Scientist: How does a small protein grip a site that mixes an exposed strand edge, a proline-rich loop and scattered charges? The target is a PRC-barrel domain-containing protein from Dermatophilaceae bacterium Sec6.4.

Target sequence: MTHSDSATLYTLGDRGQAVDGSANDVRGREVRDKDGVGIGRVADLLIDDQEKKVRFLLVEHGGFLGFGDTKTLIPVDAVTKITEHEVFIDQSHERVASAPDYAPDLVDDRDHHTSVYSHYGHTPHWSHDYVSPPRLPFMNPPA

Starting minibinder, 73 residues: MIRRVRVWFIYEAYKNGSKEYILFPKDYEIDLSVENLDDLESDIEEKGWEEFAEEYPDEYDDDVSMTYYLSRQ

Predicted complex (target, then binder):
Amino acid sequence: MTHSDSATLYTLGDRGQAVDGSANDVRGREVRDKDGVGIGRVADLLIDDQEKKVRFLLVEHGGFLGFGDTKTLIPVDAVTKITEHEVFIDQSHERVASAPDYAPDLVDDRDHHTSVYSHYGHTPHWSHDYVSPPRLPFMNPPA
Amino acid sequence: MIRRVRVWFIYEAYKNGSKEYILFPKDYEIDLSVENLDDLESDIEEKGWEEFAEEYPDEYDDDVSMTYYLSRQ
């Protein structure tokens, strides 16, 4: 057997699930870099089914200056501020623009996730030394 | 003995009546040979308020609440 049974990440959209209450669902909010520059919108959330935690924002970048019509994953560990309409991250728009592109077959691809964490300088969530961000209502998966 | 500890601070703050959540991870080095738990918790809370005031000196209304989570490395 060449793969472990670690296929545990899924998108909320693929399961047709809603987050508890519309105010708790960050999908559709604009994503801004560390300087307030708009870089995309939250298209979906990637959920760890075993630990019931959001691990990544799936961000669509189409229509934003400096980006192609691409999607990338951004670790939730990079989130610094959340408002009613926006999500702010600890990265520059240049860093995001050079991130690995996402495709749907990568939803549970550990090598891709490793590249994303390495790109942003964050500890992978499966690492023994990982320190999880606190739970917030808008980062909780459906019950 | 000195240990590295990560603390996640969460601030619930208001700007023009609109609620914002601010997340701030901070790493500390703690000398366990001279610290006790009550002093440690008080120091962490003080540091959390200092960090918020330093980062956002005039940005939010006075009604700010803070919680923190201490997680072992």

Colleague: The binder's second strand pairs with that edge, its Tyr21 and Leu23 making backbone hydrogen bonds to target Ile82 and Thr80, while its first and third strands meet the loop. All structures and outcomes here are computed, with no lab measurement.

Scientist: Binder Ile10, in the first strand, rests against target Pro134 and Leu136. Does binding survive I10L intact?

Colleague: Yes, and it is predicted to improve, making this the running best. Leu10 keeps only the Leu136 contact, but binder Trp8 gains a hydrogen bond to target Val131's backbone, and binder Leu23 reaches Pro134. Moving the side chain's branch may help its neighbours settle.

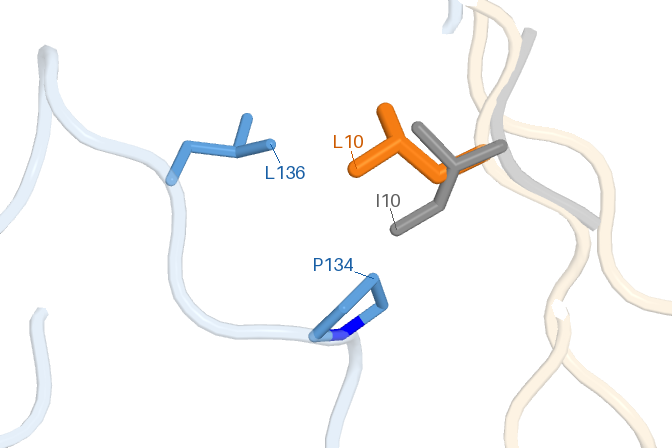
I10L beside target Pro134 and Leu136, with the old side chain gray, the new one orange and target residues blue. In every panel, a dashed line is a polar contact in that particular model; the discussion ignores those that don't recur across predictions.

Scientist: Binder Phe9, next door, has no lasting target contact. Does F9D make the association less stable?

Colleague: Yes, far less stable in the prediction, with no reliable bound arrangement. Replacing an aromatic ring with a charged residue poorly suited to strands may disrupt the binder's fold.

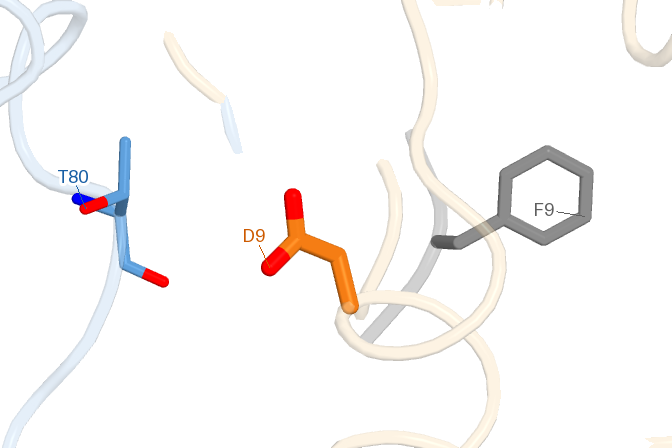
F9D overlaid on the earlier design's pose, near target Thr80.

Scientist: In the first strand, Arg6 touches target Val131, Trp8 touches target Asp77 and Val131 through Pro134, and Leu10 touches target Leu136. The binder's terminal Gln73 has no steady partner. Is binding diminished in R6T/W8N/L10I/Q73H?

Colleague: No, predicted binding is about the same, and the running best stays. Thr6, Asn8 and His73 make no steady contact, but Ile10 regains target Pro134, binder Ser18 hydrogen-bonds to target Glu84, and binder Tyr21 adds packing. Gains may offset losses.

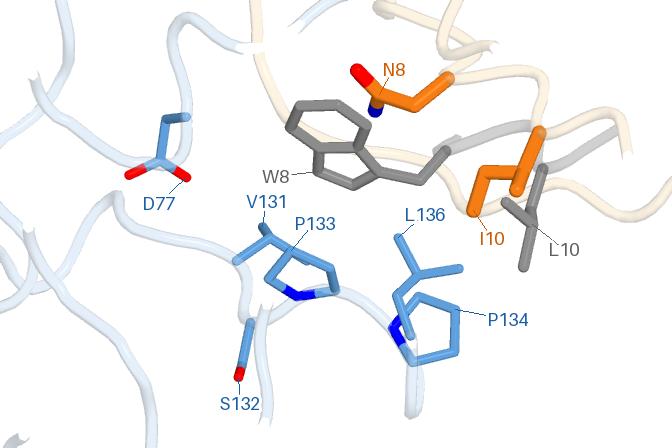
W8N and L10I with target Asp77, Val131 through Pro134, and Leu136.

Scientist: Binder Leu23 nestles against target Val79, Pro134 and Leu136. How does L23S compare with the running best in affinity?

Colleague: Its predicted affinity falls short. Serine keeps the backbone bond and the Leu136 contact but loses the other two, and binder Tyr21 trades target Phe138 for Pro137. A small polar side chain probably fills this greasy spot poorly.

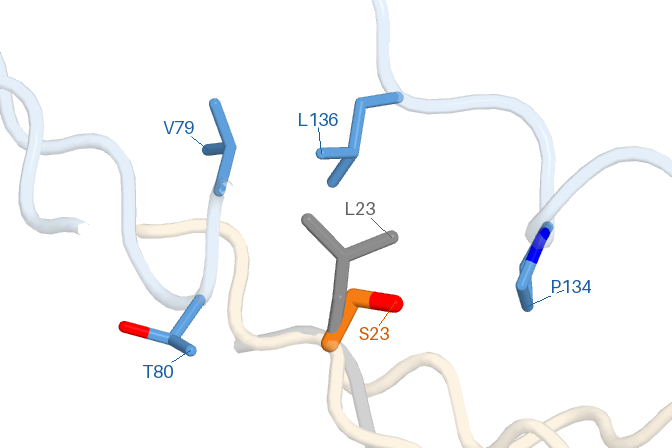
L23S among target Val79, Thr80, Pro134 and Leu136.

Scientist: Binder Tyr69, in the third strand, lies against target Pro134. Explain briefly how Y69N changes binding.

Colleague: It leaves predicted binding about as is and isn't kept. Asn69 retains Pro134 and hydrogen-bonds to target Ser132's backbone, while binder Leu23 loses Pro134. The polar bond may compensate for the missing ring.

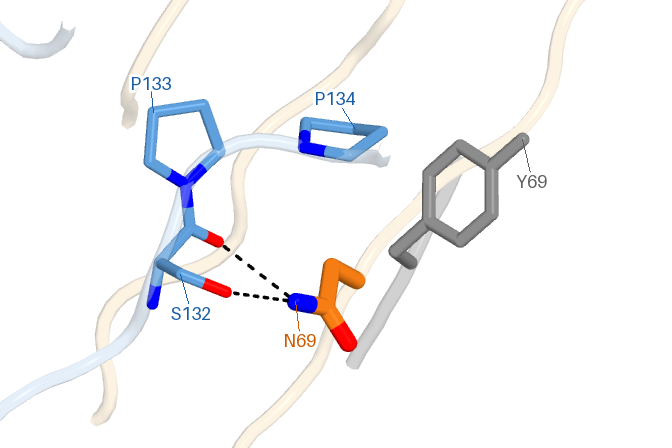
Y69N beside target Ser132, Pro133 and Pro134.

Scientist: Binder Trp8 covers target Asp77 and the loop. Second-strand Pro25 and third-strand Arg72 lack steady partners, and binder Ser71 grazes target Val131. Does binding survive W8V/P25R/S71N/R72V intact?

Colleague: Yes, and modelled binding improves, so all four swaps join the running best. Val8 touches target Val131 and Pro133. Arg25 forms a salt bridge with target Asp77 and hydrogen-bonds to the backbones of Asp77 and Val131. Asn71 bonds to target His128's backbone, while Val72 stays unengaged. Binder Arg6 also gains a hydrogen bond to target Thr123 and a salt bridge to target Asp129. The smaller valine may make room for Arg25, but no swap can be credited alone.

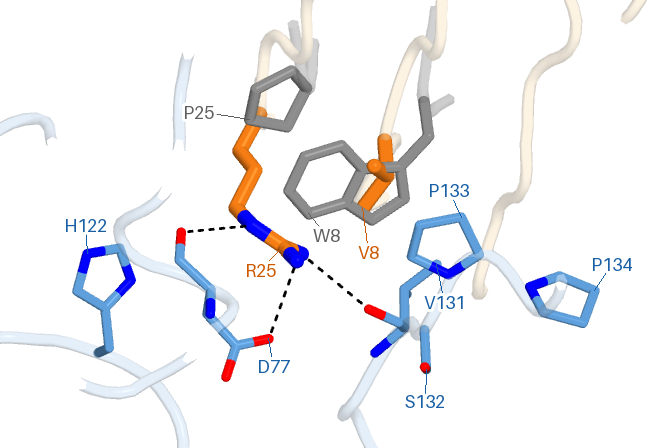
W8V and P25R with target Asp77, His122 and Val131 through Pro134.

Scientist: Binder Arg4 and Arg6 now pair with target Asp129, and Arg25 with target Asp77, while binder Glu20 touches target Thr83. Does R4H/R6L/E20P/R25V destabilize the association?

Colleague: Yes, severely, according to the prediction, which finds no dependable placement. Removing the arginines forfeits their salt bridges, and proline may distort the pairing strand. Either could be responsible.

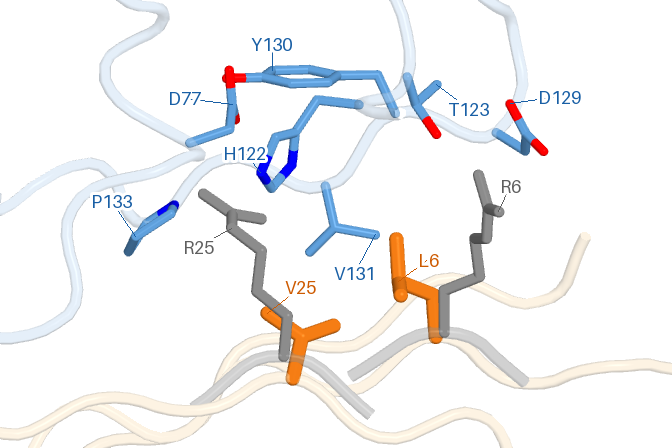
R25V and R6L overlaid on the earlier design's pose, near target Asp77, Thr123, Asp129 and Val131.

Scientist: Binder Leu23 still holds target Thr80 through its backbone. Is binding diminished in L23R?

Colleague: Yes, predicted binding is greatly diminished. Arg23 keeps that bond and adds others to the backbones of target Val76 and Val79. However, binder Arg25 loses its backbone bond and packing with target Asp77, and binder Arg6 loses its salt bridge. The long, charged newcomer may displace more useful interactions.

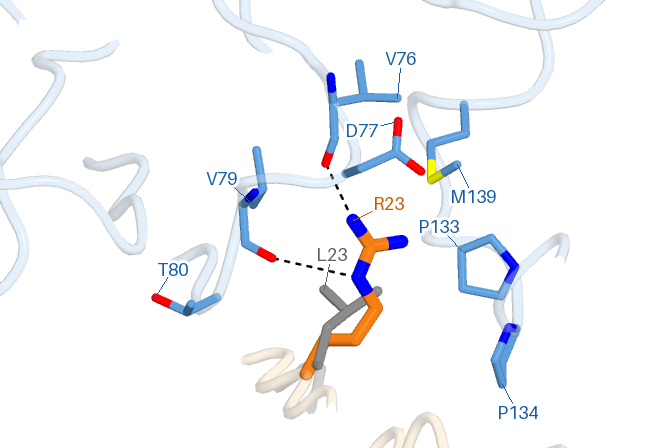
L23R near target Val76, Asp77, Val79, Thr80 and Pro133.

Scientist: Binder Thr67, in the third strand, has no regular target partner. How does T67E compare with the running best?

Colleague: It matches closely in predicted affinity and isn't adopted. Glutamate finds no partner either, which probably explains the tolerance.

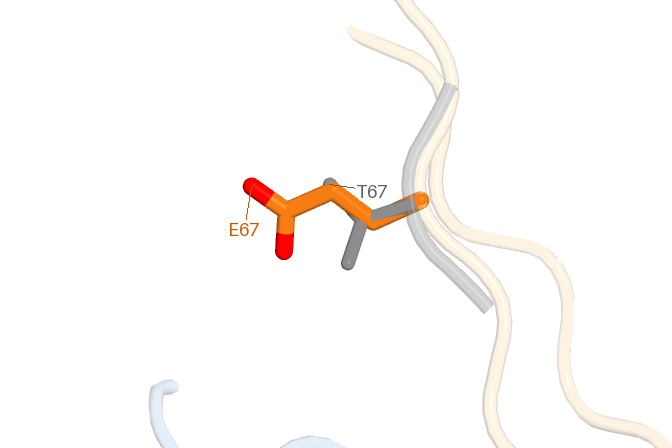
T67E, with no target residue close enough to draw.

Scientist: Binder Arg6 links to target Thr123 and Asp129. How does R6K change binding?

Colleague: Computed binding is essentially unchanged, so arginine stays. Lysine keeps both links and touches target Val131, suggesting that either long, positive side chain serves.

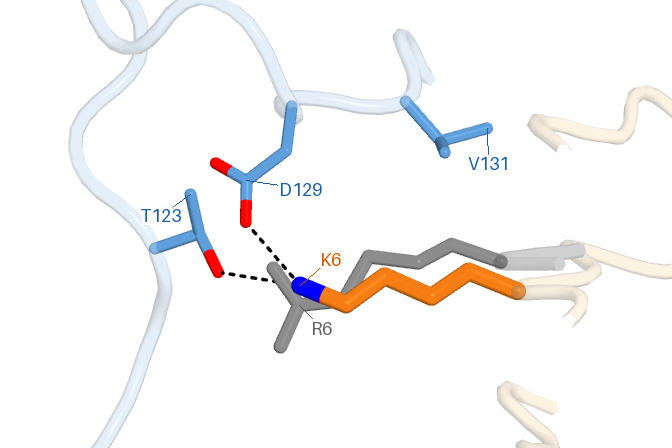
R6K with target Thr123, Asp129 and Val131.

Scientist: In the binder's second strand, Ser18 brushes target Glu84, Leu23 pairs with target Thr80, and Glu29 lacks a steady contact. Binder Tyr69 covers target Pro133 and Pro134. Does binding survive S18K/L23P/E29D/Y69N?

Colleague: No, it is predicted to weaken sharply, leaving no trustworthy complex. Proline is the chemical suspect because it lacks the backbone NH used in strand pairing, though this trial cannot separate the swaps.

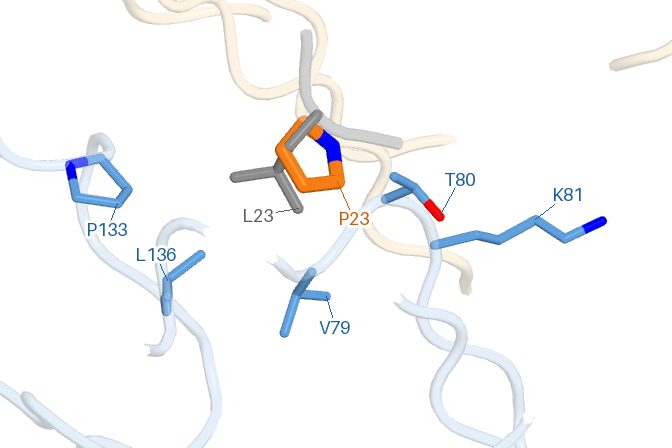
L23P from the combined variant, with target Val79, Thr80, Lys81, Pro133 and Leu136.

Scientist: Does L23P alone, at that same link to target Thr80, make the association less stable?

Colleague: Yes, the modelled association is far less stable, again without a convincing placement. Proline is sufficient for the damage, probably by breaking the strand pairing.

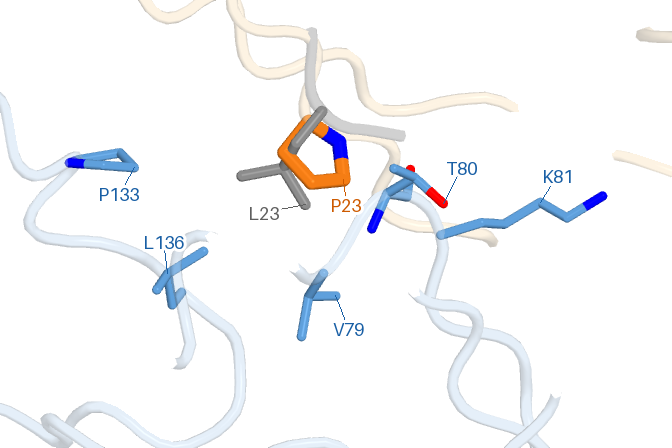
L23P overlaid on the earlier design's pose, near target Val79, Thr80 and Lys81.

Scientist: With binder Tyr69 on target Pro133 and Pro134, is binding diminished by Y69N alone in the current running best?

Colleague: No, predicted binding is enhanced, and the swap is carried forward. Asn69 keeps Pro134 and hydrogen-bonds to the backbones of both target Ser132 and Pro133. When this swap was neutral, it bonded only to Ser132, so the intervening changes may position its amide better.

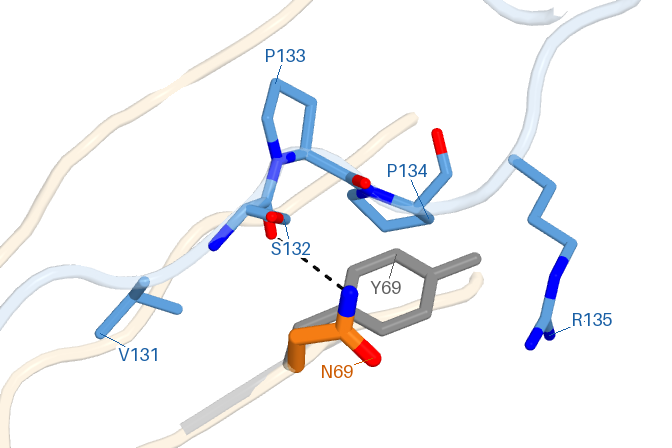
Y69N alongside target Val131 through Arg135.

Scientist: Neighbouring binder Leu70 only skims target Val131. How does L70Y compare with the running best in affinity?

Colleague: The two are predicted to match closely, and leucine stays. Tyrosine also just skims Val131, so its ring apparently adds little.

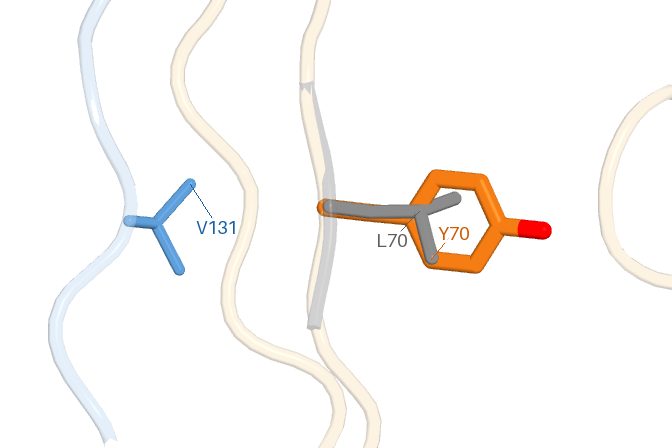
L70Y near target Val131.

Scientist: Binder Leu23 meets target Val79 and Thr80, Arg25 holds target Asp77, Asn69 bonds to the loop, and Gln73 now bonds to target Asp129. What does L23N/R25Y/N69G/Q73N do to binding?

Colleague: It erodes predicted binding badly. Asn23 keeps just the backbone bond, the other three hardly reach their partners, and binder Arg6 loses its salt bridge. Several anchors seem to loosen together, so their shares of the loss are unknown.

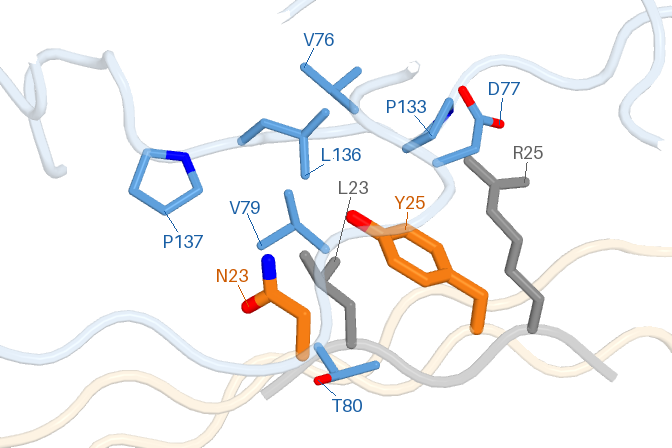
R25Y and L23N near target Asp77, Val79, Thr80, Pro133 and Leu136.

Scientist: Binder Ser65, in the third strand, makes no persistent target contact. Does binding survive S65K intact?

Colleague: Yes, predicted binding is about the same, and the swap isn't kept. Lysine likewise engages nothing, probably lying outside the interface.

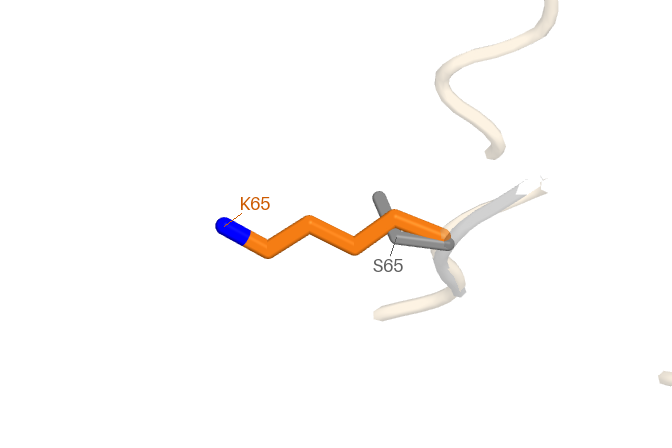
S65K, with no target residue near enough to show.

Scientist: Which design is best overall?

Colleague: The one carrying W8V/I10L/P25R/Y69N/S71N/R72V. It is predicted to bind far better than the start, with a confidently modelled interface.

Its sequence: MIRRVRVVFLYEAYKNGSKEYILFRKDYEIDLSVENLDDLESDIEEKGWEEFAEEYPDEYDDDVSMTYNLNVQ

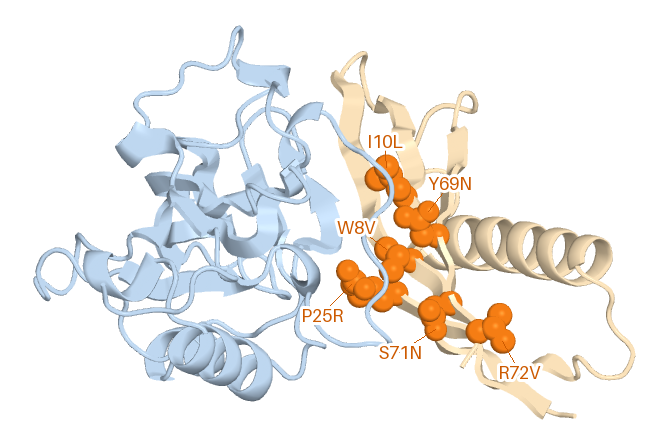
The whole final complex, with the target pale blue, the binder pale orange and side chains that differ from the start as orange spheres.

Scientist: What does this target want from a binder?

Colleague: The predictions favor an unbroken strand pairing, from binder Tyr21 and Leu23 to target Ile82 and Thr80. Nonpolar packing supports it, with Tyr21 against target Leu136 and Phe138, Leu23 against target Val79, and binder Val8 and Leu10 along the proline-rich loop.

Around that core, they favor arginine or lysine at binder position 6 for target Thr123 and Asp129, and asparagine at 69 for the loop's backbone, given suitable neighbours. Arginine at binder position 25 suits target Asp77, though its contribution is never isolated.

They argue against serine, arginine and proline at binder position 23, and against stripping several anchors at once. Binder positions 65, 67 and 70 tolerate the swaps tried, but aspartate in place of Phe9 fares very poorly, so a residue can matter without steadily touching the target.